Redesigning a nanobody interface on the endoribonuclease YbeY

The target is YbeY from Synechococcus sp., an endoribonuclease linked to ribosomal RNA maturation, and the binder is a nanobody of 116 residues. Every structure and every ranking described here is a model's prediction; no assay has tested any of these designs.

Target sequence: MDGFLDLYLQFNIPSPIEEATWRHWFEIWLKELGVQEPCELSLCLTSDEHIRQLNREFRHLDEPTDVLAFAAQEMLAPFGIQDITGVRLLGDIVISVPTARAQAKAQGHRLSQELAWLASHGLLHLLGWDHPDELSLQRMLQQQRQLLAAIQLDGEVAHGQQP
Starting binder sequence: EVQLVESGGGLVQAGGSLRLFCAASGFIIFLLAYAWLRQAPGKRREWVALITGGGHQLYADSVKDRFTISRDNAKNTVSLQMNSLKPEDTAIYFCARSFSRGQPLWGQGTQVTVSS

The predicted pose of the binder on its target:
């Protein structure tokens, strides 16, 4: 009944966060960001090898990364189509769990806090946020802090910079 | 590395049906959208159908209600059921993964020929 979000989850590496919790978090975040129409997004938790391959094949960078976001507008553009489904297609978020784990350890955070941070970052990119300069980066980071506060993870999950 | 292989093409009379298959080999890629495109002789490659990671289906107007795209994420395969085929459906059909910023990854294509 309240299912405005079609959330597709793919865990190639086990998630420390339950599927129902992921859905709850994304629904809170979308509401905070003013998205009230029916929409779809997907989240993949995967290995460094797979995200490196995706980064190489689709960003032309042969390196691992912590998070990739594939906005639906960008996916559809090569095909020259308008979104006519009645559902706003947001896109895909792909996170390397091993990289997230290393980052969480280096910063003294739990893995779940780091995954939430990276997922919120990916979500903002799907909604058209970008950080080409320092001011826009600080605005994006501030928005991410607000999103984590909304799901009660606003403690020590504070990164100065994220991709 | 990752290869897309189309199959199921052939010669069929107008009004007939074919089912195309697309299989990925190499590393399993599990989230990204898949599409079917086609290229008729002397024409530009055009979009036919797309299925998202979440299973949402999109169709070009020219094939709506005649073609059905589906995916099997466990087998990392996509299929295209083509019914009520017309001579204008004659083309090489390509399976592609829809990706941002980069070129779509293409298969070799499979020929579909619809005779009148």
């Amino acid at each position: 009944m309240d299912g405005f979000l079609d959330l597709y989850l793919q865990f190639n590496i086990p998630s420390p966060i339950e599927e129902a919790t992921w859905r709850h978090w994304f629904e809170i975040w979308l509401k905070e960001l003013g998205v009230q129409e029916p929409c779809e997004l997907s989240l993949c938790l995967t290995s460094d090898e797979h995200i490196r391959q995706l980064n190489r094949e689709f960003r032309h960078l042969d390196e691992p990364t912590d998070v990739l976001a594939f906005a639906a507008q960008e996916m559809l553009a090569p095909f020259g189509i308008q979104d006519i489904t009645g559902v706003r297609l947001l896109g895909d978020i792909v996170i390397s769990v091993p990289t997230a784990r290393a980052q969480a350890k280096a910063q003294g955070h739990r893995l779940s806090q780091e995954l939430a941070w990276l997922a919120s970052h990916g979500l903002l990119h799907l909604l058209g946020w970008d950080h080409p300069d320092e001011l826009s980066l600080q605005r994006m980071l501030q928005q991410q802090r607000q999103l984590l506060a909304a799901i009660q993870l606003d403690g020590e999950v504070a990164h100065g910079q994220q991709p | 590395e990752v290869q897309l292989v189309e199959s199921g093409g052939g010669l069929v009379q107008a009004g007939g049906s074919l089912r195309l298959f697309c299989a990925a080999s190499g590393f399993i890629i599990f989230l990204l959208a898949y599409a079917w495109l086609r290229q008729a002789p002397g024409k530009r490659r055009e979009w036919v159908a797309l299925i998202t990671g979440g299973g949402h289906q999109l169709y070009a107007d020219s094939v709506k209600d005649r073609f059905t795209i589906s995916r099997d994420n466990a087998k990392n395969t996509v299929s295209l059921q083509m019914n009520s085929l017309k001579p204008e459906d004659t083309a090489i059909y390509f399976c592609a993964r829809s990706f941002s910023r980069g070129q779509p990854l293409w298969g070799q294509g499979t020929q579909v020929t619809v005779s009148s």

Both chains are numbered sequentially from their first residue. In the starting model, the nanobody sits where target helices (H50 to R59, A72 to L76), strands (including Y8, Q10, C44, F70 and D92) and loops (F79 to L89) meet. CDR1 of the binder is largely nonpolar: F27 lies against target Q53, F30 against Q10, N12, C44 and H50, L31 against Y8 and C44, and L32 against F58 and F70. In CDR2, L50 meets L76 and F79, T52 hydrogen-bonds to E40, and H56 reaches T85, V87 and L89. In CDR3, R97 forms a salt bridge with E57 and F99 covers F58, while R101 sits near R59, a residue of like charge. This design is the first baseline.

The first mutant carries F27N + A33D, both in CDR1. In the baseline, F27 rests on target Q53 and A33 makes only slight contact with M75. What F27N + A33D does, basically, is reduce predicted binding. The model no longer places the binder reliably, so no new contacts can be read. A likely factor is the polar or charged character brought into a mostly nonpolar loop. The baseline stands.

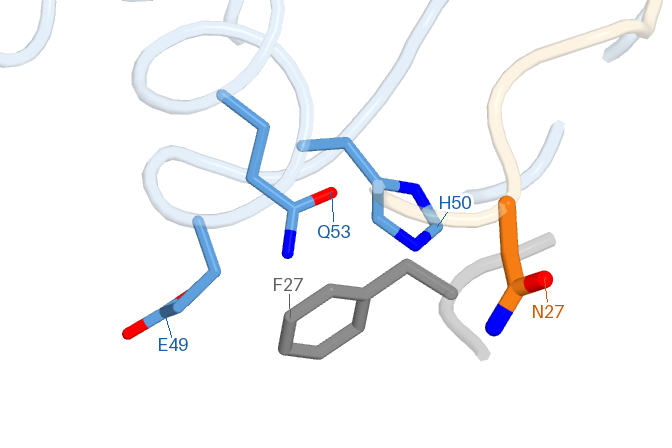
Close-up of F27N with target residues E49, H50 and Q53; the old side chain is gray, the new one orange and the target's residues blue. Here and below, any dashes link polar atoms that lie close in one sampled model; only those that persist from model to model count as bonds in the text.

I29L + F99L alters CDR1 and CDR3. I29 lightly touches target Q53, L54 and E57, whereas F99 covers F58. Carrying I29L + F99L, the binder is probably no different from the baseline, which is kept. L29 has no steady contact, but L99 still covers F58 and F27 now reaches E57. Leucine, also nonpolar, presumably replaces phenylalanine adequately against this aromatic ring.

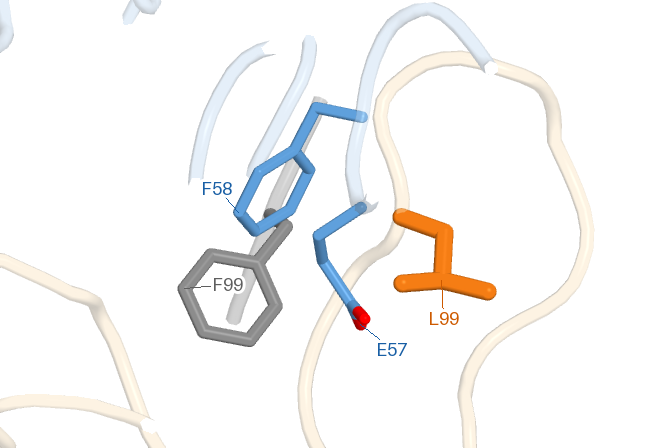
Close-up of F99L with target residues E57 and F58.

F30S + G53S changes CDR1 and CDR2. F30 spans target Q10, N12, C44 and H50; G53 lies close to Y8 and E40 with little contact. Taken on its own, the pair appears to be binding-neutral, and the baseline remains. S30 loses steady contact, while S53 hydrogen-bonds to D92 and R97 comes to lie on F58. The new polar contact may offset the lost nonpolar one.

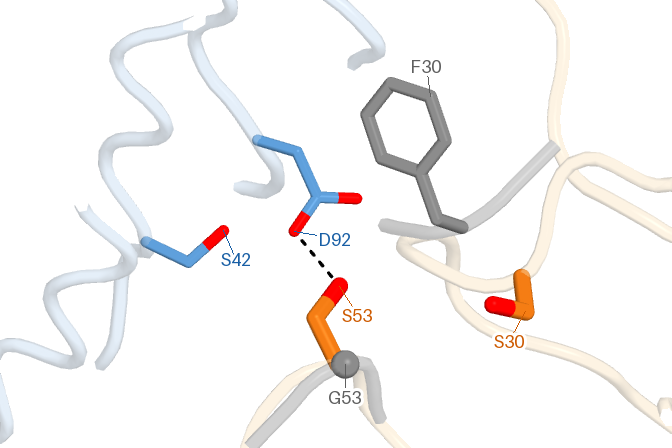
Close-up of F30S + G53S with target residues S42 and D92, the old binder laid onto the new pose.

A35R + S100G follows. A35, in CDR1, rests on target F79; S100, in CDR3, has slight contact with F58, R59, F70 and E74. What A35R + S100G does, basically, is reduce predicted binding, so the baseline is unchanged. No dependable pose results. The long, charged arginine is probably hard to fit where alanine met a phenylalanine, though the glycine may contribute.

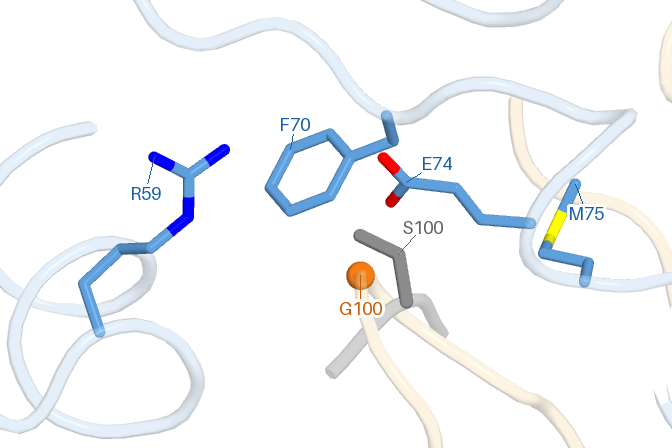
Close-up of S100G with target residues R59, F70, E74 and M75.

L31K + L50G replaces two leucines, in CDR1 and CDR2. L31 lies on target Y8 and C44, and L50 on L76 and F79. Carrying L31K + L50G, the binder is probably weaker than the baseline, which stays in place. The model finds no trustworthy placement. Both mutations remove nonpolar surface, a plausible cause, but their effects cannot be separated.

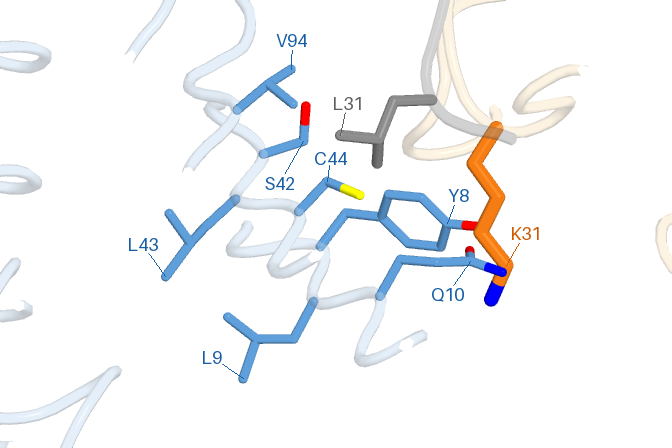
Close-up of L31K with target residues Y8, L9, Q10, S42, L43, C44 and V94, the variant laid onto the earlier design's pose.

F30I + G53V returns to two positions already tried. F30 still spans target Q10, N12, C44 and H50, and G53 still has only slight contact with Y8 and E40. Taken on its own, the pair appears to favor binding in the model, and it becomes the new baseline. I30 keeps only Q10, and L58 loses T85, but V53 now rests on Y8. Valine probably helps by offering the tyrosine a nonpolar side chain that glycine lacks.

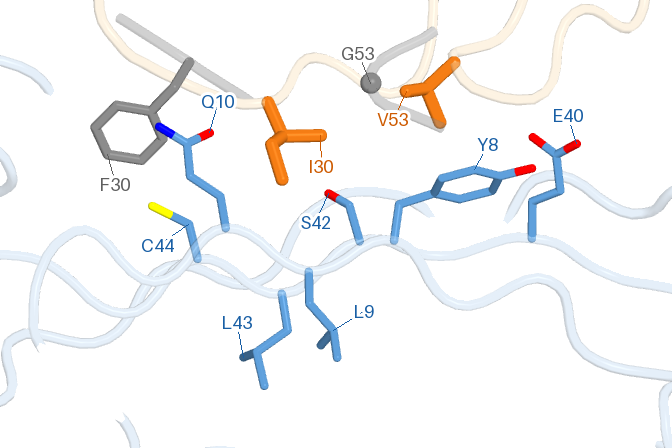
Close-up of F30I + G53V with target residues Y8, L9, Q10, E40, S42, L43 and C44.

F27Y + I30Q + L50V is built on that baseline. There, F27 lightly touches target L54 and E57, I30 rests on Q10, and L50 grazes L76. What F27Y + I30Q + L50V does, basically, is reduce predicted binding, by a large margin, and the baseline holds. No reliable pose remains. The three mutations together add polarity and trim nonpolar bulk, which may be what this surface resists.

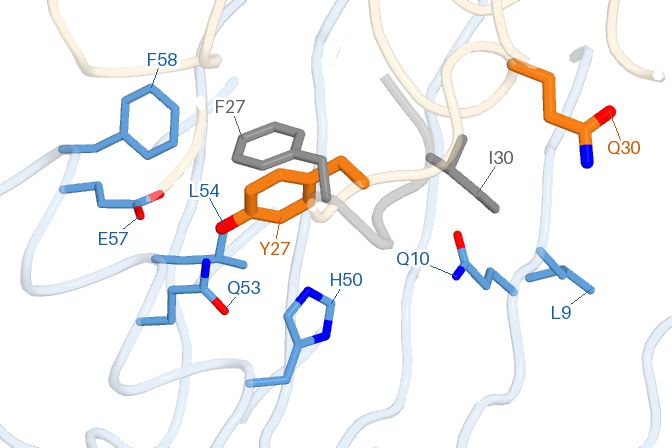
Close-up of F27Y + I30Q with target residues L9, Q10, H50, Q53, L54, E57 and F58, the variant laid onto the earlier design's pose.

S98P + S100P puts two prolines into CDR3. S98 lies on target M75 and S100 on F70. Carrying S98P + S100P, the binder is probably no different from the baseline, which is retained. P98 touches M75 and F79, and P100 spreads over F58, F70, E74 and M75. The contacts grow without a predicted gain, and they do not explain why.

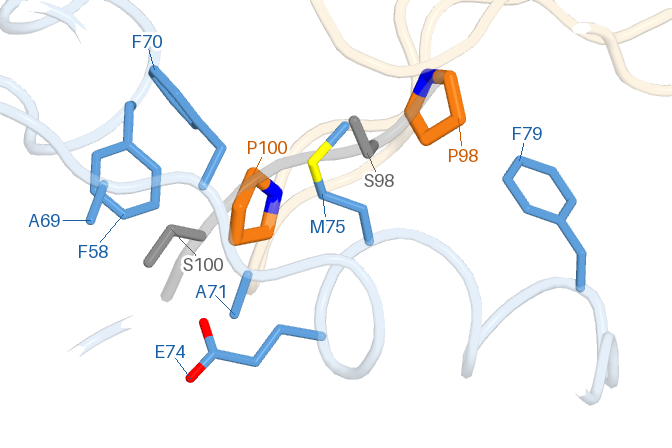
Close-up of S98P + S100P with target residues F58, A69, F70, A71, E74, M75 and F79.

L31N + T52N introduces two asparagines. L31 has slight contact with target D92, while T52 hydrogen-bonds to E40 and rests on L89. Taken on its own, the pair appears to disfavor binding strongly in the model, and the baseline is kept. The pose is no longer dependable. Asparagine lacks threonine's methyl group, which may matter beside L89, but L31N could equally be responsible.

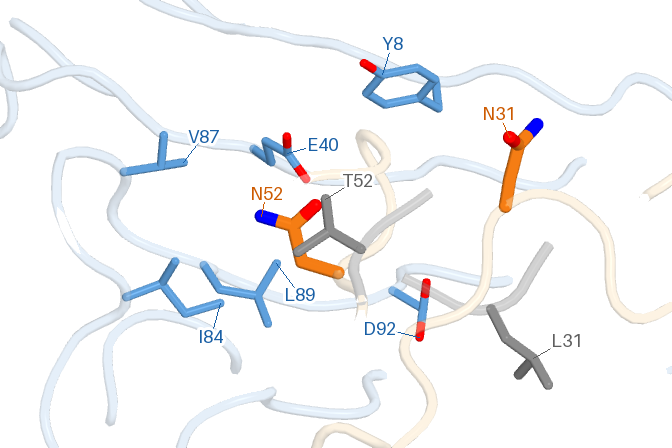
Close-up of L31N + T52N with target residues Y8, E40, I84, V87, L89 and D92, the variant laid onto the earlier design's pose.

L32S + F99A + R101E changes one CDR1 and two CDR3 positions. L32 is only loosely near target D92, F99 covers F58, and R101 is near R59 and E74. What L32S + F99A + R101E does, basically, is boost predicted binding, by a large margin, and this mutant becomes the baseline. The pose shifts: S32 hydrogen-bonds to D92, A99 still meets F58, E101 lies on R59, and the backbones of I29 and L31 bond to Q10. Exchanging like charge for opposite charge beside R59 is one likely contributor, though the three mutations are not separated.

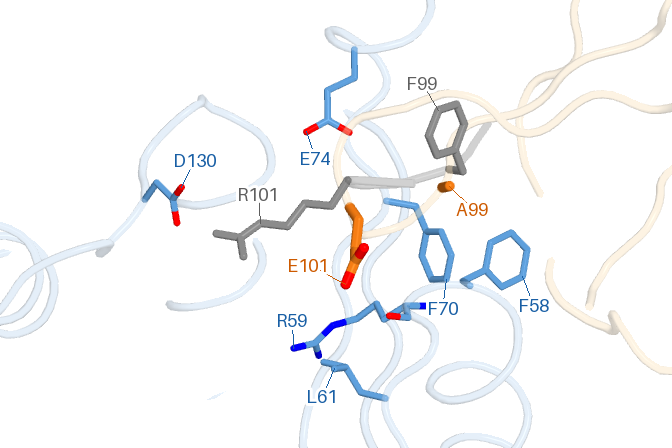
Close-up of F99A + R101E with target residues F58, R59, L61, F70, E74 and D130.

S98P + S100P is now repeated in the shifted pose. Here S98 lies on target F70 and hydrogen-bonds to the backbone of A71, while S100 rests on R59 and F70. Carrying S98P + S100P, the binder is probably stronger than the baseline, and it replaces it. P98 covers F70, A72 and M75; P100 covers F58, R59 and F70; A35 also gains M75. The prolines' nonpolar surface presumably suits this patch, and the different outcome from the earlier attempt suggests that the surrounding pose matters.

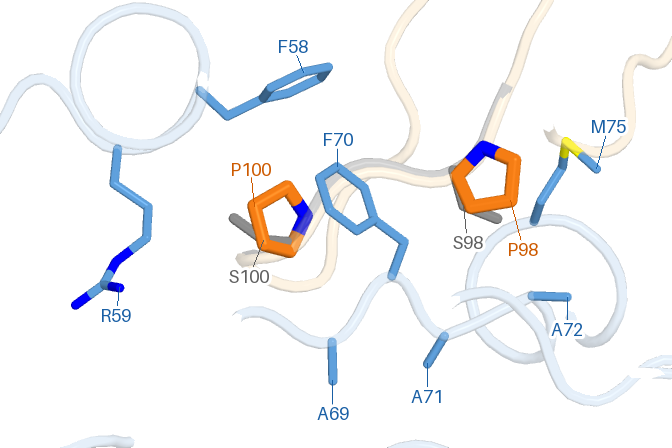
Close-up of S98P + S100P with target residues F58, R59, A69, F70, A71, A72 and M75.

V53T + H56R + E101D spans CDR2 and CDR3. V53 rests on target Y8 and its backbone bonds to E40; H56 hydrogen-bonds to D6 and T85 and touches I84 and V87; E101 forms a salt bridge with R59. Taken on its own, the trio appears to be binding-neutral in the model, leaving the baseline in place. T53 hydrogen-bonds to D92 and R56 forms a salt bridge with D6, but the shorter D101 loses steady contact. Polar gains and losses may simply cancel.

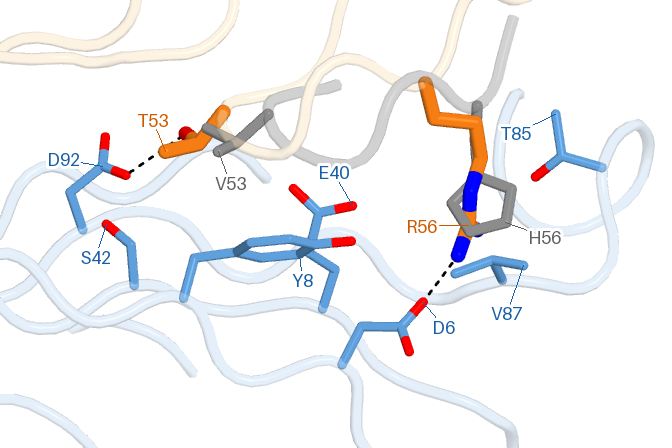
Close-up of V53T + H56R with target residues D6, Y8, E40, S42, T85, V87 and D92.

H56R + L58F keeps to CDR2. H56 has the contacts just described, and L58 lies on target I81 and I84. What H56R + L58F does, basically, is leave predicted binding as it was, and the baseline continues. R56 forms salt bridges with D6 and E40, while F58 moves to T85. The added ionic contacts may be offset by those lost, including the backbone bond from G54 to E40.

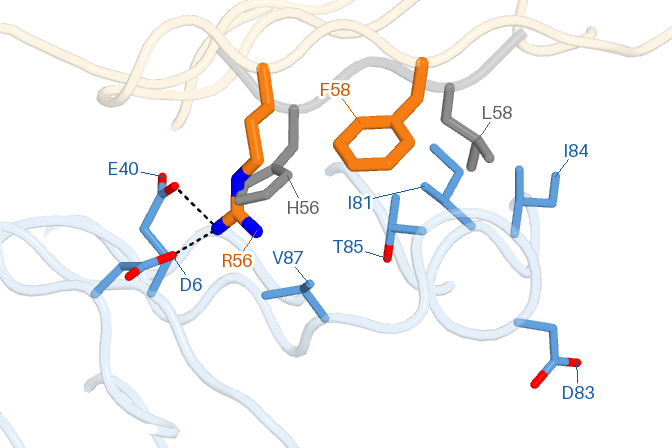
Close-up of H56R + L58F with target residues D6, E40, I81, D83, I84, T85 and V87.

T52I + R97S alters CDR2 and CDR3. T52 hydrogen-bonds to target E40 and touches I84 and L89; R97 is loosely near F58, F70, M75 and D92. Carrying T52I + R97S, the binder is probably far weaker than the baseline, which is not replaced. I52 still touches E40, I84 and L89 but cannot hydrogen-bond through its side chain, and S97 keeps only slight contact with M75. The lost polar partner for E40 is a plausible cause, with R97S a possible second.

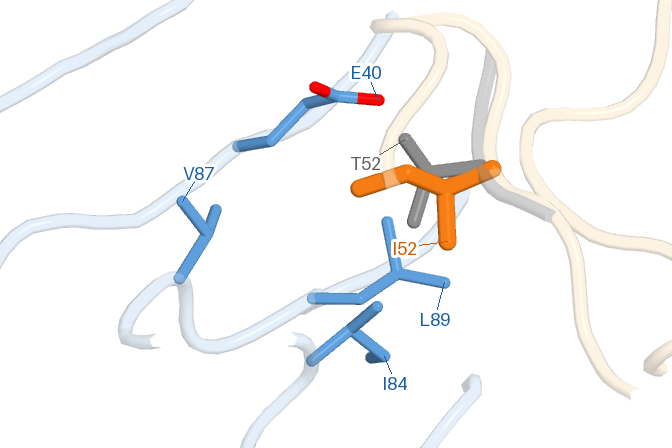
Close-up of T52I with target residues E40, I84, V87 and L89.

I29G + H56L trims CDR1 and makes CDR2 more nonpolar. I29 touches target H50 and its backbone bonds to Q10; H56 hydrogen-bonds to D6 and T85 and rests on I84 and V87. Taken on its own, the pair appears to favor binding in the model, and it becomes the baseline. G29 keeps the backbone bond, and L56 stays on I84 and V87 without the hydrogen bonds. Leucine is probably the better match for these nonpolar neighbors, though I29G may share the credit.

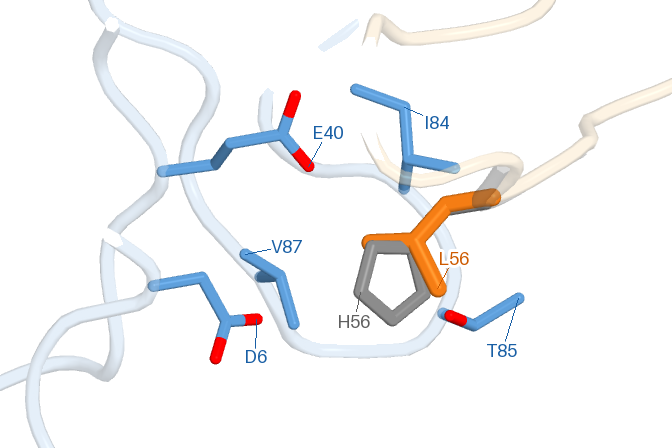
Close-up of H56L with target residues D6, E40, I84, T85 and V87.

T52N + P98W combines a polar mutation with a bulky one. T52 hydrogen-bonds to target E40 and lies on I84 and L89; P98 covers F70, A72 and M75. What T52N + P98W does, basically, is reduce predicted binding, by a large margin, and the baseline survives. N52 keeps the bond to E40 but loses I84 and L89. W98 gains many contacts, including a hydrogen bond to D92, so contact alone does not explain the result; tryptophan's size may disturb the fit.

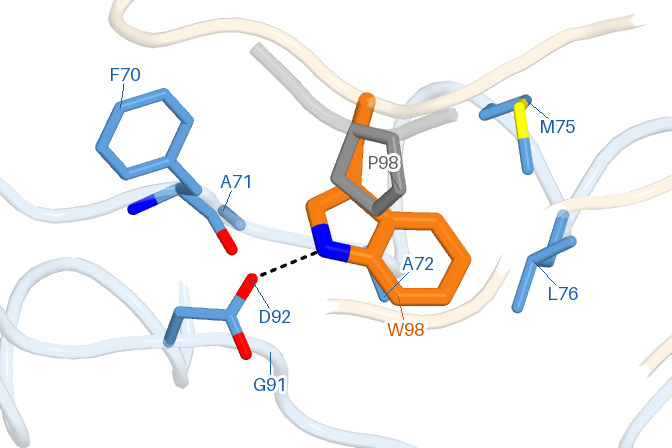
Close-up of P98W with target residues F70, A71, A72, M75, L76, G91 and D92.

T52S + L58F again changes CDR2. T52 has the same contacts with target E40, I84 and L89, and L58 rests on I81 and I84. Carrying T52S + L58F, the binder is probably no different from the baseline, which is kept. S52 retains the hydrogen bond to E40 and its contact with L89, while F58 shifts to T85. Serine's hydroxyl probably preserves the key polar role of threonine.

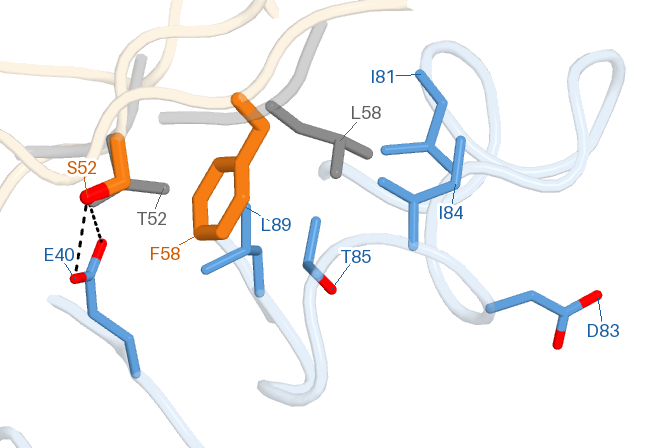
Close-up of T52S + L58F with target residues E40, I81, D83, I84, T85 and L89.

F27N + P98M pairs CDR1 with CDR3. The backbone of F27 bonds to target Q53, and P98 covers F70, A72 and M75. Taken on its own, the pair appears to disfavor binding strongly in the model, so the baseline is unchanged. The pose shifts: N27 is only loosely near H50 and Q53, M98 moves to M75 and F79, and backbone bonds from E1 and V2 to E57 and from I28 to H50 disappear. Polar asparagine may suit this spot poorly, but P98M is not excluded.

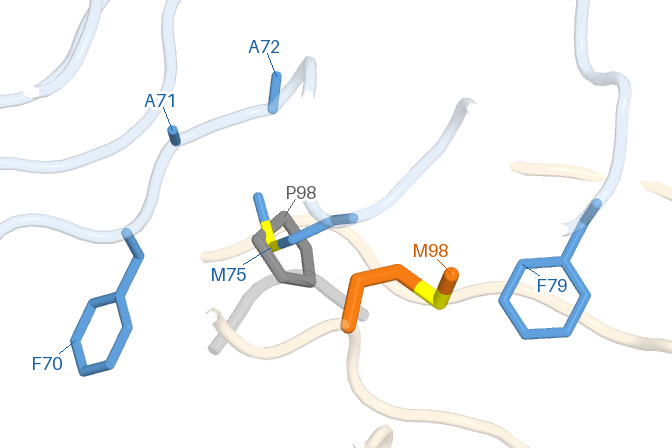
Close-up of P98M with target residues F70, A71, A72, M75 and F79.

The best design overall is therefore the I29G + H56L mutant, which also carries F30I, L32S, G53V, S98P, F99A, S100P and R101E. It is predicted to bind far better than the starting design.

Final binder sequence: EVQLVESGGGLVQAGGSLRLFCAASGFIGILSAYAWLRQAPGKRREWVALITVGGLQLYADSVKDRFTISRDNAKNTVSLQMNSLKPEDTAIYFCARPAPEGQPLWGQGTQVTVSS

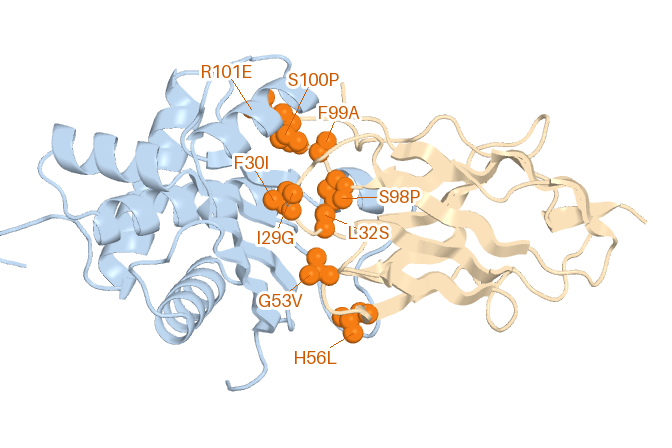
The whole final complex, with the target pale blue, the binder pale orange and the side chains that differ from the start shown as orange spheres.

The predictions favor a binder that is mostly nonpolar, with a few well-placed polar groups. At position 52, a small hydroxyl side chain facing target E40 appears best: serine is tolerated, while asparagine and isoleucine appear only in much weaker mutants, always with a companion mutation. Position 50 seems to want leucine beside L76 and I84, and position 56 a nonpolar side chain over I84 and V87, though arginine is tolerated there. Valine at 53 suits Y8. In CDR3, prolines at 98 and 100 fit the patch around F70 once the pose allows it, and a glutamate at 101 can pair with R59. Serine at 32 offers D92 a hydrogen bond. What to avoid, as far as the paired mutations allow a judgment, is polar replacement of F27 or L31, a charge at 33 or 35, and large or flexible side chains at 98.